# Shaping an antibody interface against a DUF433 protein

A tryptophan set in a helix is the most distinctive residue of this site on the target, a DUF433 domain-containing protein from Planctomycetota. The site also includes acidic side chains, a hydrophobic patch and a stretch rich in glycine and alanine.

Target sequence: MTMTASWISKKPDRCGGDACIRETRIPVWVLVNYRRLGASDADVLRAYPGLTPADLEAAWEYAAASLAEIDSDIRENEEGAAGFVE

Starting antibody Fv: VH: EVQLVQSGAEVKKPGESLKISCKGSGYNFKYYWIGWVRQMPGKGLEWMGDILPKFDLITYSEKFKVQVTISADKSISTAYLQWSSLKASDTAMYYCARLAYKDGSQLMGPLGYWGQGTLVTVSS VL: DIVMTQTPLSLSVTPGQPASISCRSSQSLQLSGGLTPLHWYLQKPGQSPQLLIYKVSNRFSGVPDRFSGSGSGTDFTLKISRVEAEDVGVYYCSQSILGFHTFGQGTKVEIK

Structure prediction before any mutation:
């Protein structure tokens, strides 16, 4: 999975089948959400020390090409949580 | 109602392993971040890390990332904190806490619900 | 990384009088879009911490309206308009930027 040709994977046993970076369990949609909340690449790399700048570039390129998918992933997680009033 | 119930107090010797648990109920366990917070005797609160069980997505405080392992078992709605080799300096109260879902998101949110704590005593 | 500094560290209050606790962060907590992940917790004697205020000024469910939060950037304040006996304990501010939490040192509030 950590191949020179592909940095983003979709596997049923990781991230519920959502797009993840390499062989990690870090979903692209989580990173996109942090970025939308104002996180810089440096902030993200500090939070996830197993990631590299190349990993983030791959994630942003994937997200740019797949916005509808990423937005749907974000909504699914929010709806799963929103079923409970707090 | 949201409840987090932690495993009981532990008395251990240096070098022993330990796994303590936090069982969540009253909500959909896998969609919520659960974190661990240490409180040494007479001291303040220290966040150790957390997990989003749906993805096994784990964030560690830099201080704790090589000292403990955080995990979860979605099938029994339980999060875990474990040490492979305890030190006397690990003596503390350990809380689990779940992020609140407010304003349409948990991201960067507060620790809204807390377990009762697990006292871990490590002495020779 | 982000250091949270509380003042005072200890506070003795006459019942019914106001109390104010200051929290300062080592860098701005305000993100684009206005999100400021600064929260306040109370740990009563012998109890687990409980959330009081989230995102600067929002009271969590069940928190009395005598508690209020304010501030921006790096400077934040928790106010108790009239301290009651049940308000004794240690108050912590906390930030949660990028899902990393750090806490202030705590402010012990006692009734005198």
């Amino acid at each position: 999975m950590t191949m020179t040709a592909s940095w983003i994977s979709k596997k049923p046993d990781r991230c519920g089948g959502d797009a993840c970076i390499r062989e990690t369990r870090i979903p692209v949609w989580v990173l996109v959400n942090y970025r939308r909340l104002g996180a810089s690449d440096a902030d993200v790399l500090r939070a996830y020390p197993g990631l590299t700048p190349a990993d983030l570039e791959a994630a942003w390129e994937y997200a740019a090409a797949s916005l509808a998918e990423i937005d749907s992933d974000i909504r699914e997680n929010e709806e799963g949580a929103a079923g409970f009033v707090e | 109602e949201v409840q987090l119930v932690q495993s009981g107090a532990e008395v251990k010797k240096p070098g022993e392993s330990l796994k303590i648990s936090c069982k969540g109920s009253g909500y959909n366990f896998k969609y919520y971040w659960i974190g661990w917070v240490r409180q040494m005797p007479g001291k303040g609160l220290e966040w150790m890390g957390d997990i989003l069980p749906k993805f096994d997505l784990i964030t560690y405080s830099e201080k704790f990332k090589v000292q403990v392992t955080i995990s979860a078992d979605k099938s029994i709605s339980t999060a875990y904190l474990q040490w492979s080799s305890l030190k006397a300096s690990d003596t503390a109260m350990y809380y689990c806490a779940r992020l609140a879902y407010k304003d349409g998101s948990q991201l960067m949110g507060p620790l809204g619900y807390w377990g009762q704590g697990t006292l871990v005593t490590v002495s020779s | 990384d982000i250091v949270m500094t509380q003042t005072p560290l200890s506070l003795s209050v006459t019942p019914g009088q106001p109390a104010s606790i200051s929290c300062r962060s080592s860098q701005s907590l305000q993100l684009s879009g206005g999100l400021t992940p600064l929260h306040w917790y109370l740990q009563k004697p012998g109890q687990s911490p409980q959330l009081l205020i989230y995102k600067v000024s929002n009271r969590f469910s069940g928190v009395p309206d005598r508690f209020s939060g304010s501030g921006s950037g790096t400077d934040f304040t928790l106010k108790i308009s009239r301290v009651e006996a049940e308000d004794v304990g240690v108050y912590y501010c906390s930030q949660s930027i990028l899902g990393f939490h750090t806490f202030g040192q705590g402010t012990k509030v006692e009734i005198k």

All structures and binding changes described here were computed, and none was checked by experiment. Residues are numbered sequentially along each chain, not by an antibody scheme. Each step mutated the template, meaning the best design up to that point.

## 1. Heavy-chain Tyr27Phe and light-chain Phe100Tyr

Heavy-chain Tyr27Phe with light-chain Phe100Tyr was predicted to be tolerated. In CDR-H1, Phe27 rested against target Phe84, which the tyrosine had only grazed. In CDR-L3, Tyr100 lost the phenylalanine's contact with target Ala47. The two changes may have offset each other, and the starting design remained the template.

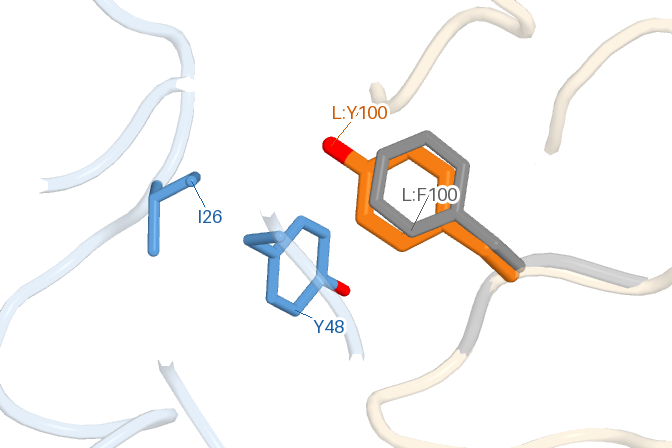
Light-chain Phe100Tyr near target Ile26 and Tyr48, with the old binder laid onto the new pose, the old side chain gray, the new one orange and target residues blue. The close-ups each come from a single predicted structure, whose polar contacts are dashed; the discussion ignores those that don't recur across predictions.

## 2. Heavy-chain Phe55Tyr and light-chain Phe100Leu

Heavy-chain Phe55Tyr and light-chain Phe100Leu brought a large predicted gain and were carried forward. In CDR-H2, Phe55 had touched target Cys15 and Trp29. Tyr55 kept those contacts, reached target Pro27 and hydrogen-bonded to Asp18, Trp29 and Asn77, while its backbone bonded to target Arg25. Neighbouring heavy-chain Lys54 gained a salt bridge to target Asp18.

Light-chain Leu100 simply preserved the contact with target Ala47. The new hydroxyl, able to both donate and accept hydrogen bonds, was therefore the likelier cause, although neither mutation was tried alone.

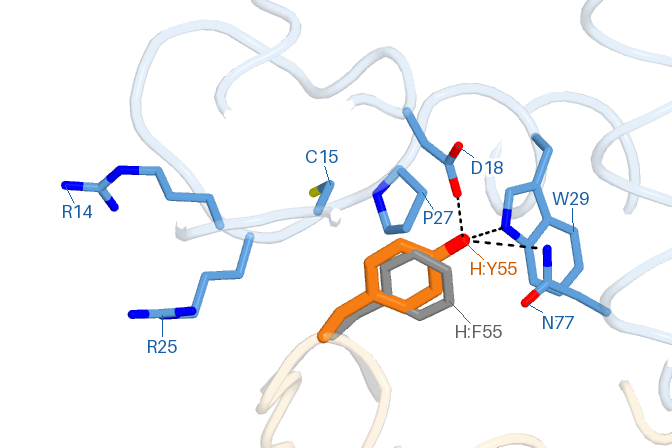
Heavy-chain Phe55Tyr among target Cys15, Asp18, Arg25, Pro27, Trp29 and Asn77.

## 3. Heavy-chain Tyr55Thr and light-chain Gly99Arg

The predicted effect of heavy-chain Tyr55Thr with light-chain Gly99Arg was negative, so the template stood. Thr55 touched only target Cys15, and the tyrosine's hydrogen bonds vanished. Threonine also has a hydroxyl, but presumably lacked the reach that a ring provides. In CDR-L3, Arg99 hydrogen-bonded to target Tyr34, which glycine had scarcely met, yet this did not rescue the pair.

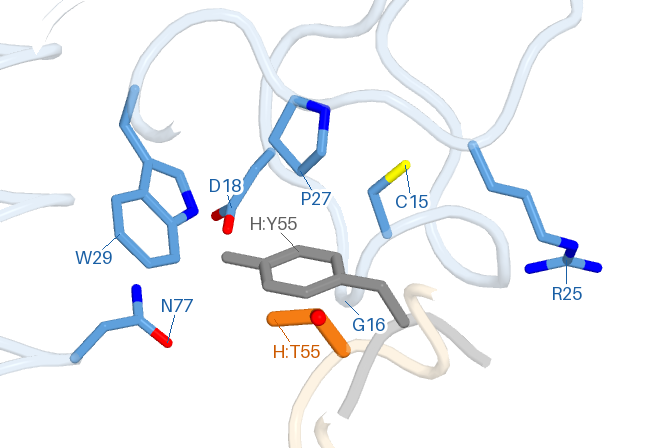
Heavy-chain Tyr55Thr with target Cys15, Asp18, Pro27, Trp29 and Asn77.

## 4. Heavy-chain Tyr32Val

Heavy-chain Tyr32Val was predicted to be advantageous and entered the template. By this stage the CDR-H1 tyrosine had no lasting target contact, whereas valine settled against target Ala81. Adjacent heavy-chain Trp33 also gained contact with target Val30. A compact side chain may have let the loop sit closer to the helical surface.

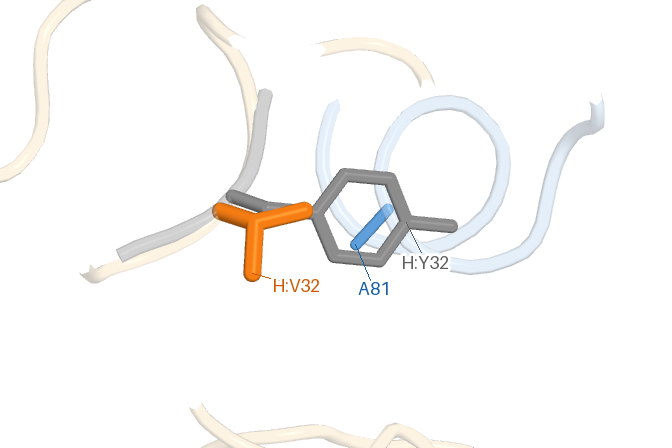
Heavy-chain Tyr32Val beside target Ala81.

## 5. Heavy-chain Asp56Gly and Leu57Lys

Together, heavy-chain Asp56Gly and Leu57Lys produced a large predicted loss and were dropped. In CDR-H2, Asp56 had leaned on target Arg25, which glycine hardly reached. Lys57 retained the leucine's contact with target Ile26 and added Arg25 and Tyr48, while heavy-chain Trp33 lost target Val30. Removing a negative charge and adding a positive one beside an arginine was plausibly unfavorable, and glycine may also have loosened the loop.

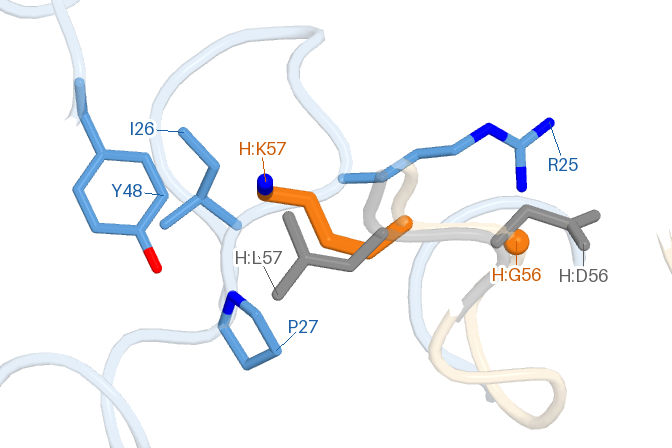
Heavy-chain Asp56Gly and Leu57Lys with target Arg25, Ile26, Pro27 and Tyr48.

## 6. Heavy-chain Tyr31Trp

Heavy-chain Tyr31Trp was predicted to be severely damaging and was not kept. This CDR-H1 tyrosine had hydrogen-bonded to target Glu76 and lain across Asn77, Gly80 and Ala81. Tryptophan still touched that helix, but lost the hydrogen bond and the Ala81 contact. Heavy-chain Lys54 and Tyr55 also lost their hydrogen bonds to target Asn77, suggesting that the bulkier ring disturbed the neighbouring network.

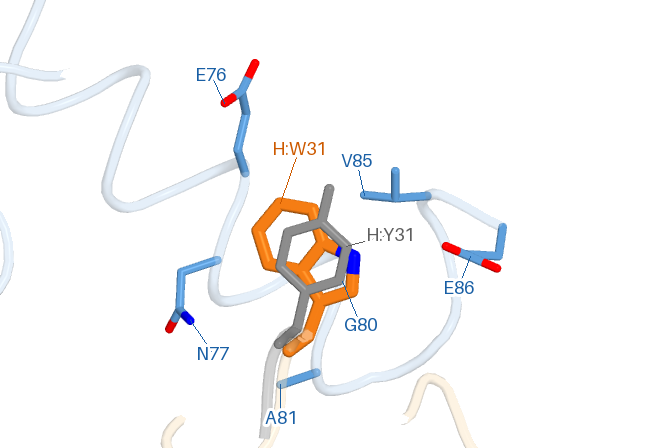
Heavy-chain Tyr31Trp with target Glu76, Asn77, Gly80 and Ala81.

## 7. Heavy-chain Tyr101Val and light-chain Leu31Val

Combining heavy-chain Tyr101Val with light-chain Leu31Val gave a predicted loss, leaving the template unchanged. In CDR-H3, Tyr101 had covered target Glu78, Ala81 and Ala82, but valine reached only Ala81. Heavy-chain Ser105 and Gln106 also lost their hydrogen bonds to target Glu78. In CDR-L1, the contact at position 31 shifted from target Gly38 to Ala39. Weaker engagement of Glu78 was a plausible cause, though the light-chain mutation may have contributed.

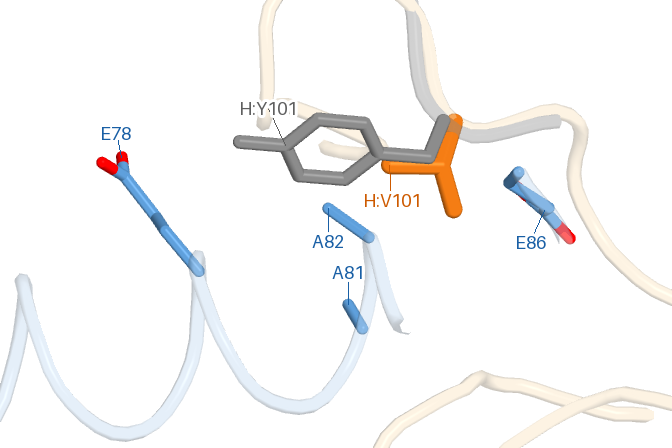
Heavy-chain Tyr101Val with target Glu78, Ala81, Ala82 and Glu86.

## 8. Heavy-chain Asn28Met and Tyr31Asn

For heavy-chain Asn28Met with Tyr31Asn, the predicted effect was negative, and neither was retained. Met28 replaced a hydrogen bond to the backbone of target Gly80 with simple contact. Asn31 hydrogen-bonded to target Asn77 and still touched Gly80, but gave up Glu76 and Ala81. The salt bridge from heavy-chain Lys54 to target Glu76 disappeared too. Either CDR-H1 mutation could have been responsible on this evidence.

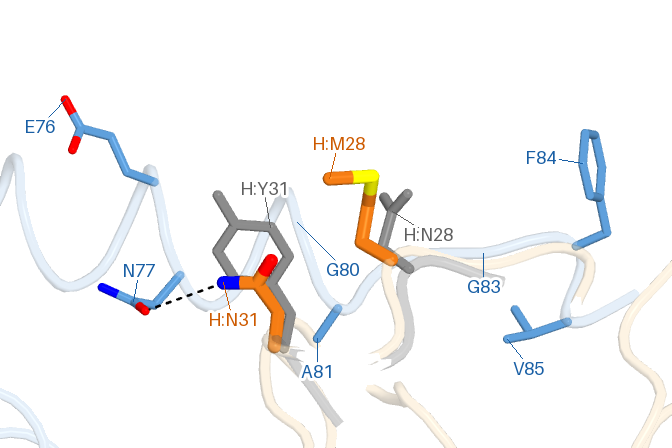
Heavy-chain Asn28Met and Tyr31Asn with target Glu76, Asn77, Gly80 and Ala81.

## 9. Heavy-chain Ser105Thr and light-chain Leu98Val

Heavy-chain Ser105Thr plus light-chain Leu98Val yielded a predicted gain and became the new template. In CDR-H3, Thr105 preserved serine's hydrogen bond to target Glu78. In CDR-L3, the shorter Val98 released target Ala39 and Val44, stayed against Tyr34, Asp43 and Ala47, and bonded to Tyr34 through its own backbone.

Elsewhere, heavy-chain Trp33 reached target Trp29, and light-chain Leu100 reached target Arg46. Both new residues are beta-branched and may have steadied their loops, but their contributions could not be separated.

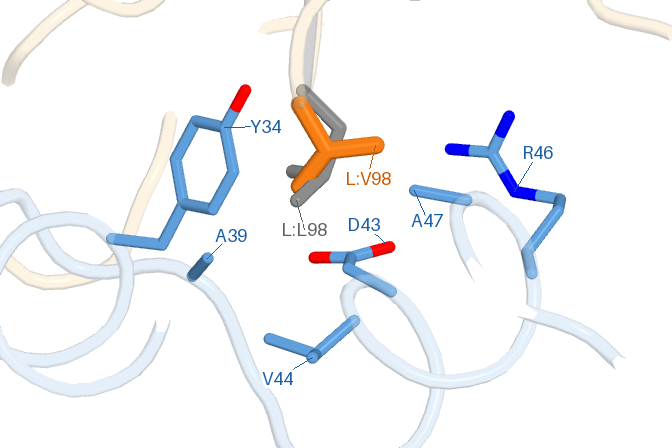
Light-chain Leu98Val with target Tyr34, Ala39, Asp43, Val44, Arg46 and Ala47.

## 10. Heavy-chain Thr105Ile and light-chain Val98Leu

Heavy-chain Thr105Ile with the light-chain reversion Val98Leu was predicted to be damaging, so the template held. Isoleucine, lacking a hydroxyl, lost target Glu78, as did the backbone of heavy-chain Gln106. Light-chain Leu98 recovered its broader contacts but surrendered the backbone bond to target Tyr34. The wider hydrophobic footprint apparently did not repay the lost hydrogen bonds.

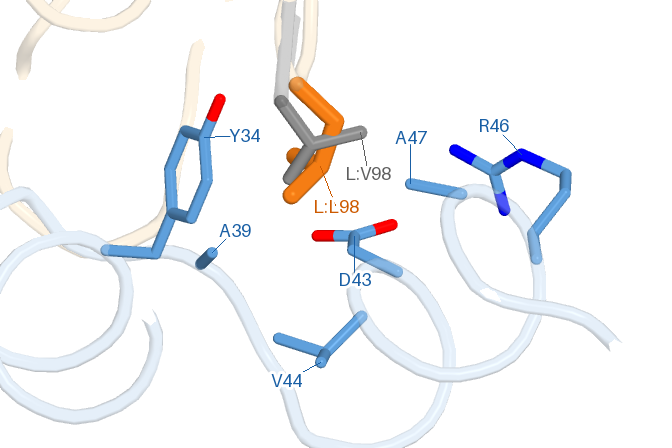
Light-chain Val98Leu with target Tyr34, Ala39, Asp43, Val44 and Ala47.

## 11. Heavy-chain Tyr101His

Heavy-chain Tyr101His left predicted binding about the same and was not adopted. Histidine still covered target Ala81 and Ala82, and hydrogen-bonded to the side chain and backbone of Glu78, which tyrosine had merely touched. Either flat ring seemed to suit this surface, and the added bonds may only have repaid the cost of displacing water.

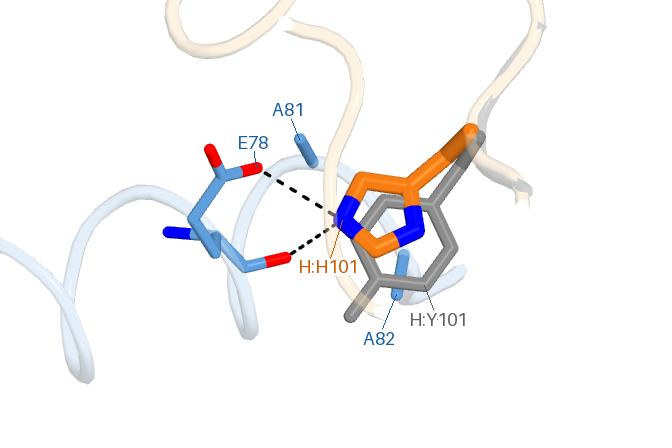
Heavy-chain Tyr101His with target Glu78, Ala81 and Ala82.

## 12. Heavy-chain Tyr27Leu and Trp33Leu

Heavy-chain Tyr27Leu and Trp33Leu were predicted to be tolerated, without displacing the template. Neither residue at position 27 held the target steadily, and Leu33 lost the tryptophan's contacts with target Trp29 and Val30. Heavy-chain Asn28 also lost its bond to target Gly80. New hydrogen bonds, from heavy-chain Tyr31 to target Glu76 and from heavy-chain Arg98 to the target Ala81 backbone, may have compensated.

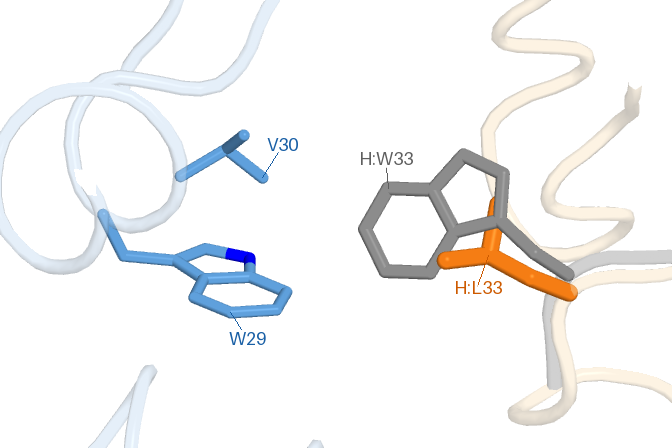
Heavy-chain Trp33Leu with target Trp29 and Val30.

## 13. Heavy-chain Asn28Met

Alone, heavy-chain Asn28Met had a roughly neutral predicted effect, and the template stayed. Methionine lost the hydrogen bond to the target Gly80 backbone and only brushed that residue. The bond thus appeared dispensable, pointing to heavy-chain Tyr31Asn as the likelier culprit in step 8, although the templates differed.

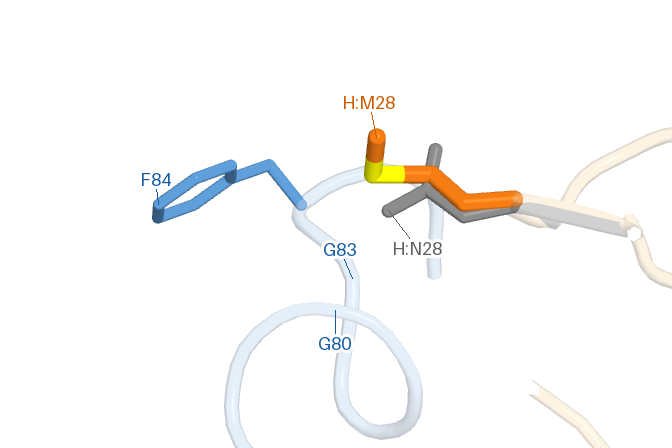
Heavy-chain Asn28Met with target Gly80, Gly83 and Phe84.

## 14. Heavy-chain Leu52Phe

Heavy-chain Leu52Phe gave no clear predicted gain or loss and was set aside. The larger CDR-H2 side chain lay against target Trp29, which leucine had only skimmed. Meanwhile, heavy-chain Tyr31 lost contact with target Ala81 and heavy-chain Tyr55 fitted less closely against target Asn77, perhaps cancelling any benefit.

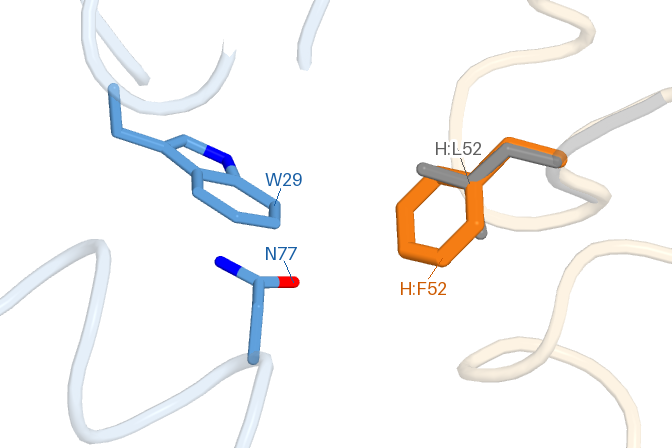
Heavy-chain Leu52Phe with target Trp29 and Asn77.

## 15. Heavy-chain Tyr31Phe

Heavy-chain Tyr31Phe was predicted to be tolerated, and the template kept its tyrosine. Both rings lay across target Asn77, Gly80 and Ala81. Given the predicted losses in the tryptophan and asparagine variants, ring size seemed to matter more here than the hydroxyl.

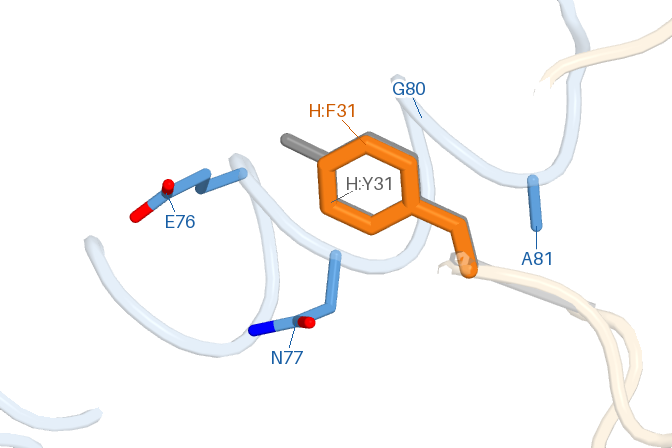
Heavy-chain Tyr31Phe with target Glu76, Asn77, Gly80 and Ala81.

## What this target wants from a binder

The best design came from step 9 and showed a large predicted gain over the start. It carried heavy-chain Tyr32Val, Phe55Tyr and Ser105Thr with light-chain Leu98Val and Phe100Leu, and its interface was modelled with confidence.

Final sequence: VH: EVQLVQSGAEVKKPGESLKISCKGSGYNFKYVWIGWVRQMPGKGLEWMGDILPKYDLITYSEKFKVQVTISADKSISTAYLQWSSLKASDTAMYYCARLAYKDGTQLMGPLGYWGQGTLVTVSS VL: DIVMTQTPLSLSVTPGQPASISCRSSQSLQLSGGLTPLHWYLQKPGQSPQLLIYKVSNRFSGVPDRFSGSGSGTDFTLKISRVEAEDVGVYYCSQSIVGLHTFGQGTKVEIK

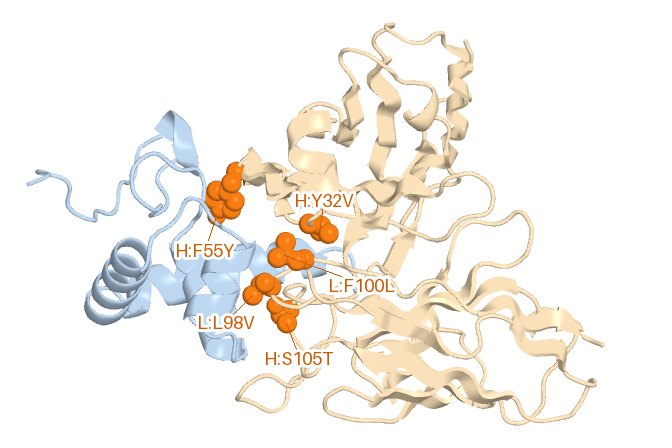
The final complex, with the target pale blue, the binder pale orange and side chains differing from the start as orange spheres.

The predictions favored tyrosine at heavy-chain position 55, bonding to target Asp18, Trp29 and Asn77, with heavy-chain Lys54 pairing with nearby acids. Along the target helix from Glu76 to Ala82, they favored a heavy chain with tyrosine or phenylalanine at 31, compact valine at 32, tyrosine or histidine at 101 and a small hydroxyl-bearing residue at 105. Around target Tyr34 and Ala47, the preferred design used nonpolar side chains: heavy-chain Leu107 and Met108, which were never varied, and light-chain Val98 and Leu100. Heavy-chain positions 27, 28, 33 and 52 accepted the substitutions tried.

In the heavy chain, the predictions argued most directly against tryptophan at 31. With the caution due to paired mutations, they also discouraged short side chains at 31, 55 and 101, isoleucine at 105, and glycine at 56 with lysine at 57 beside target Arg25.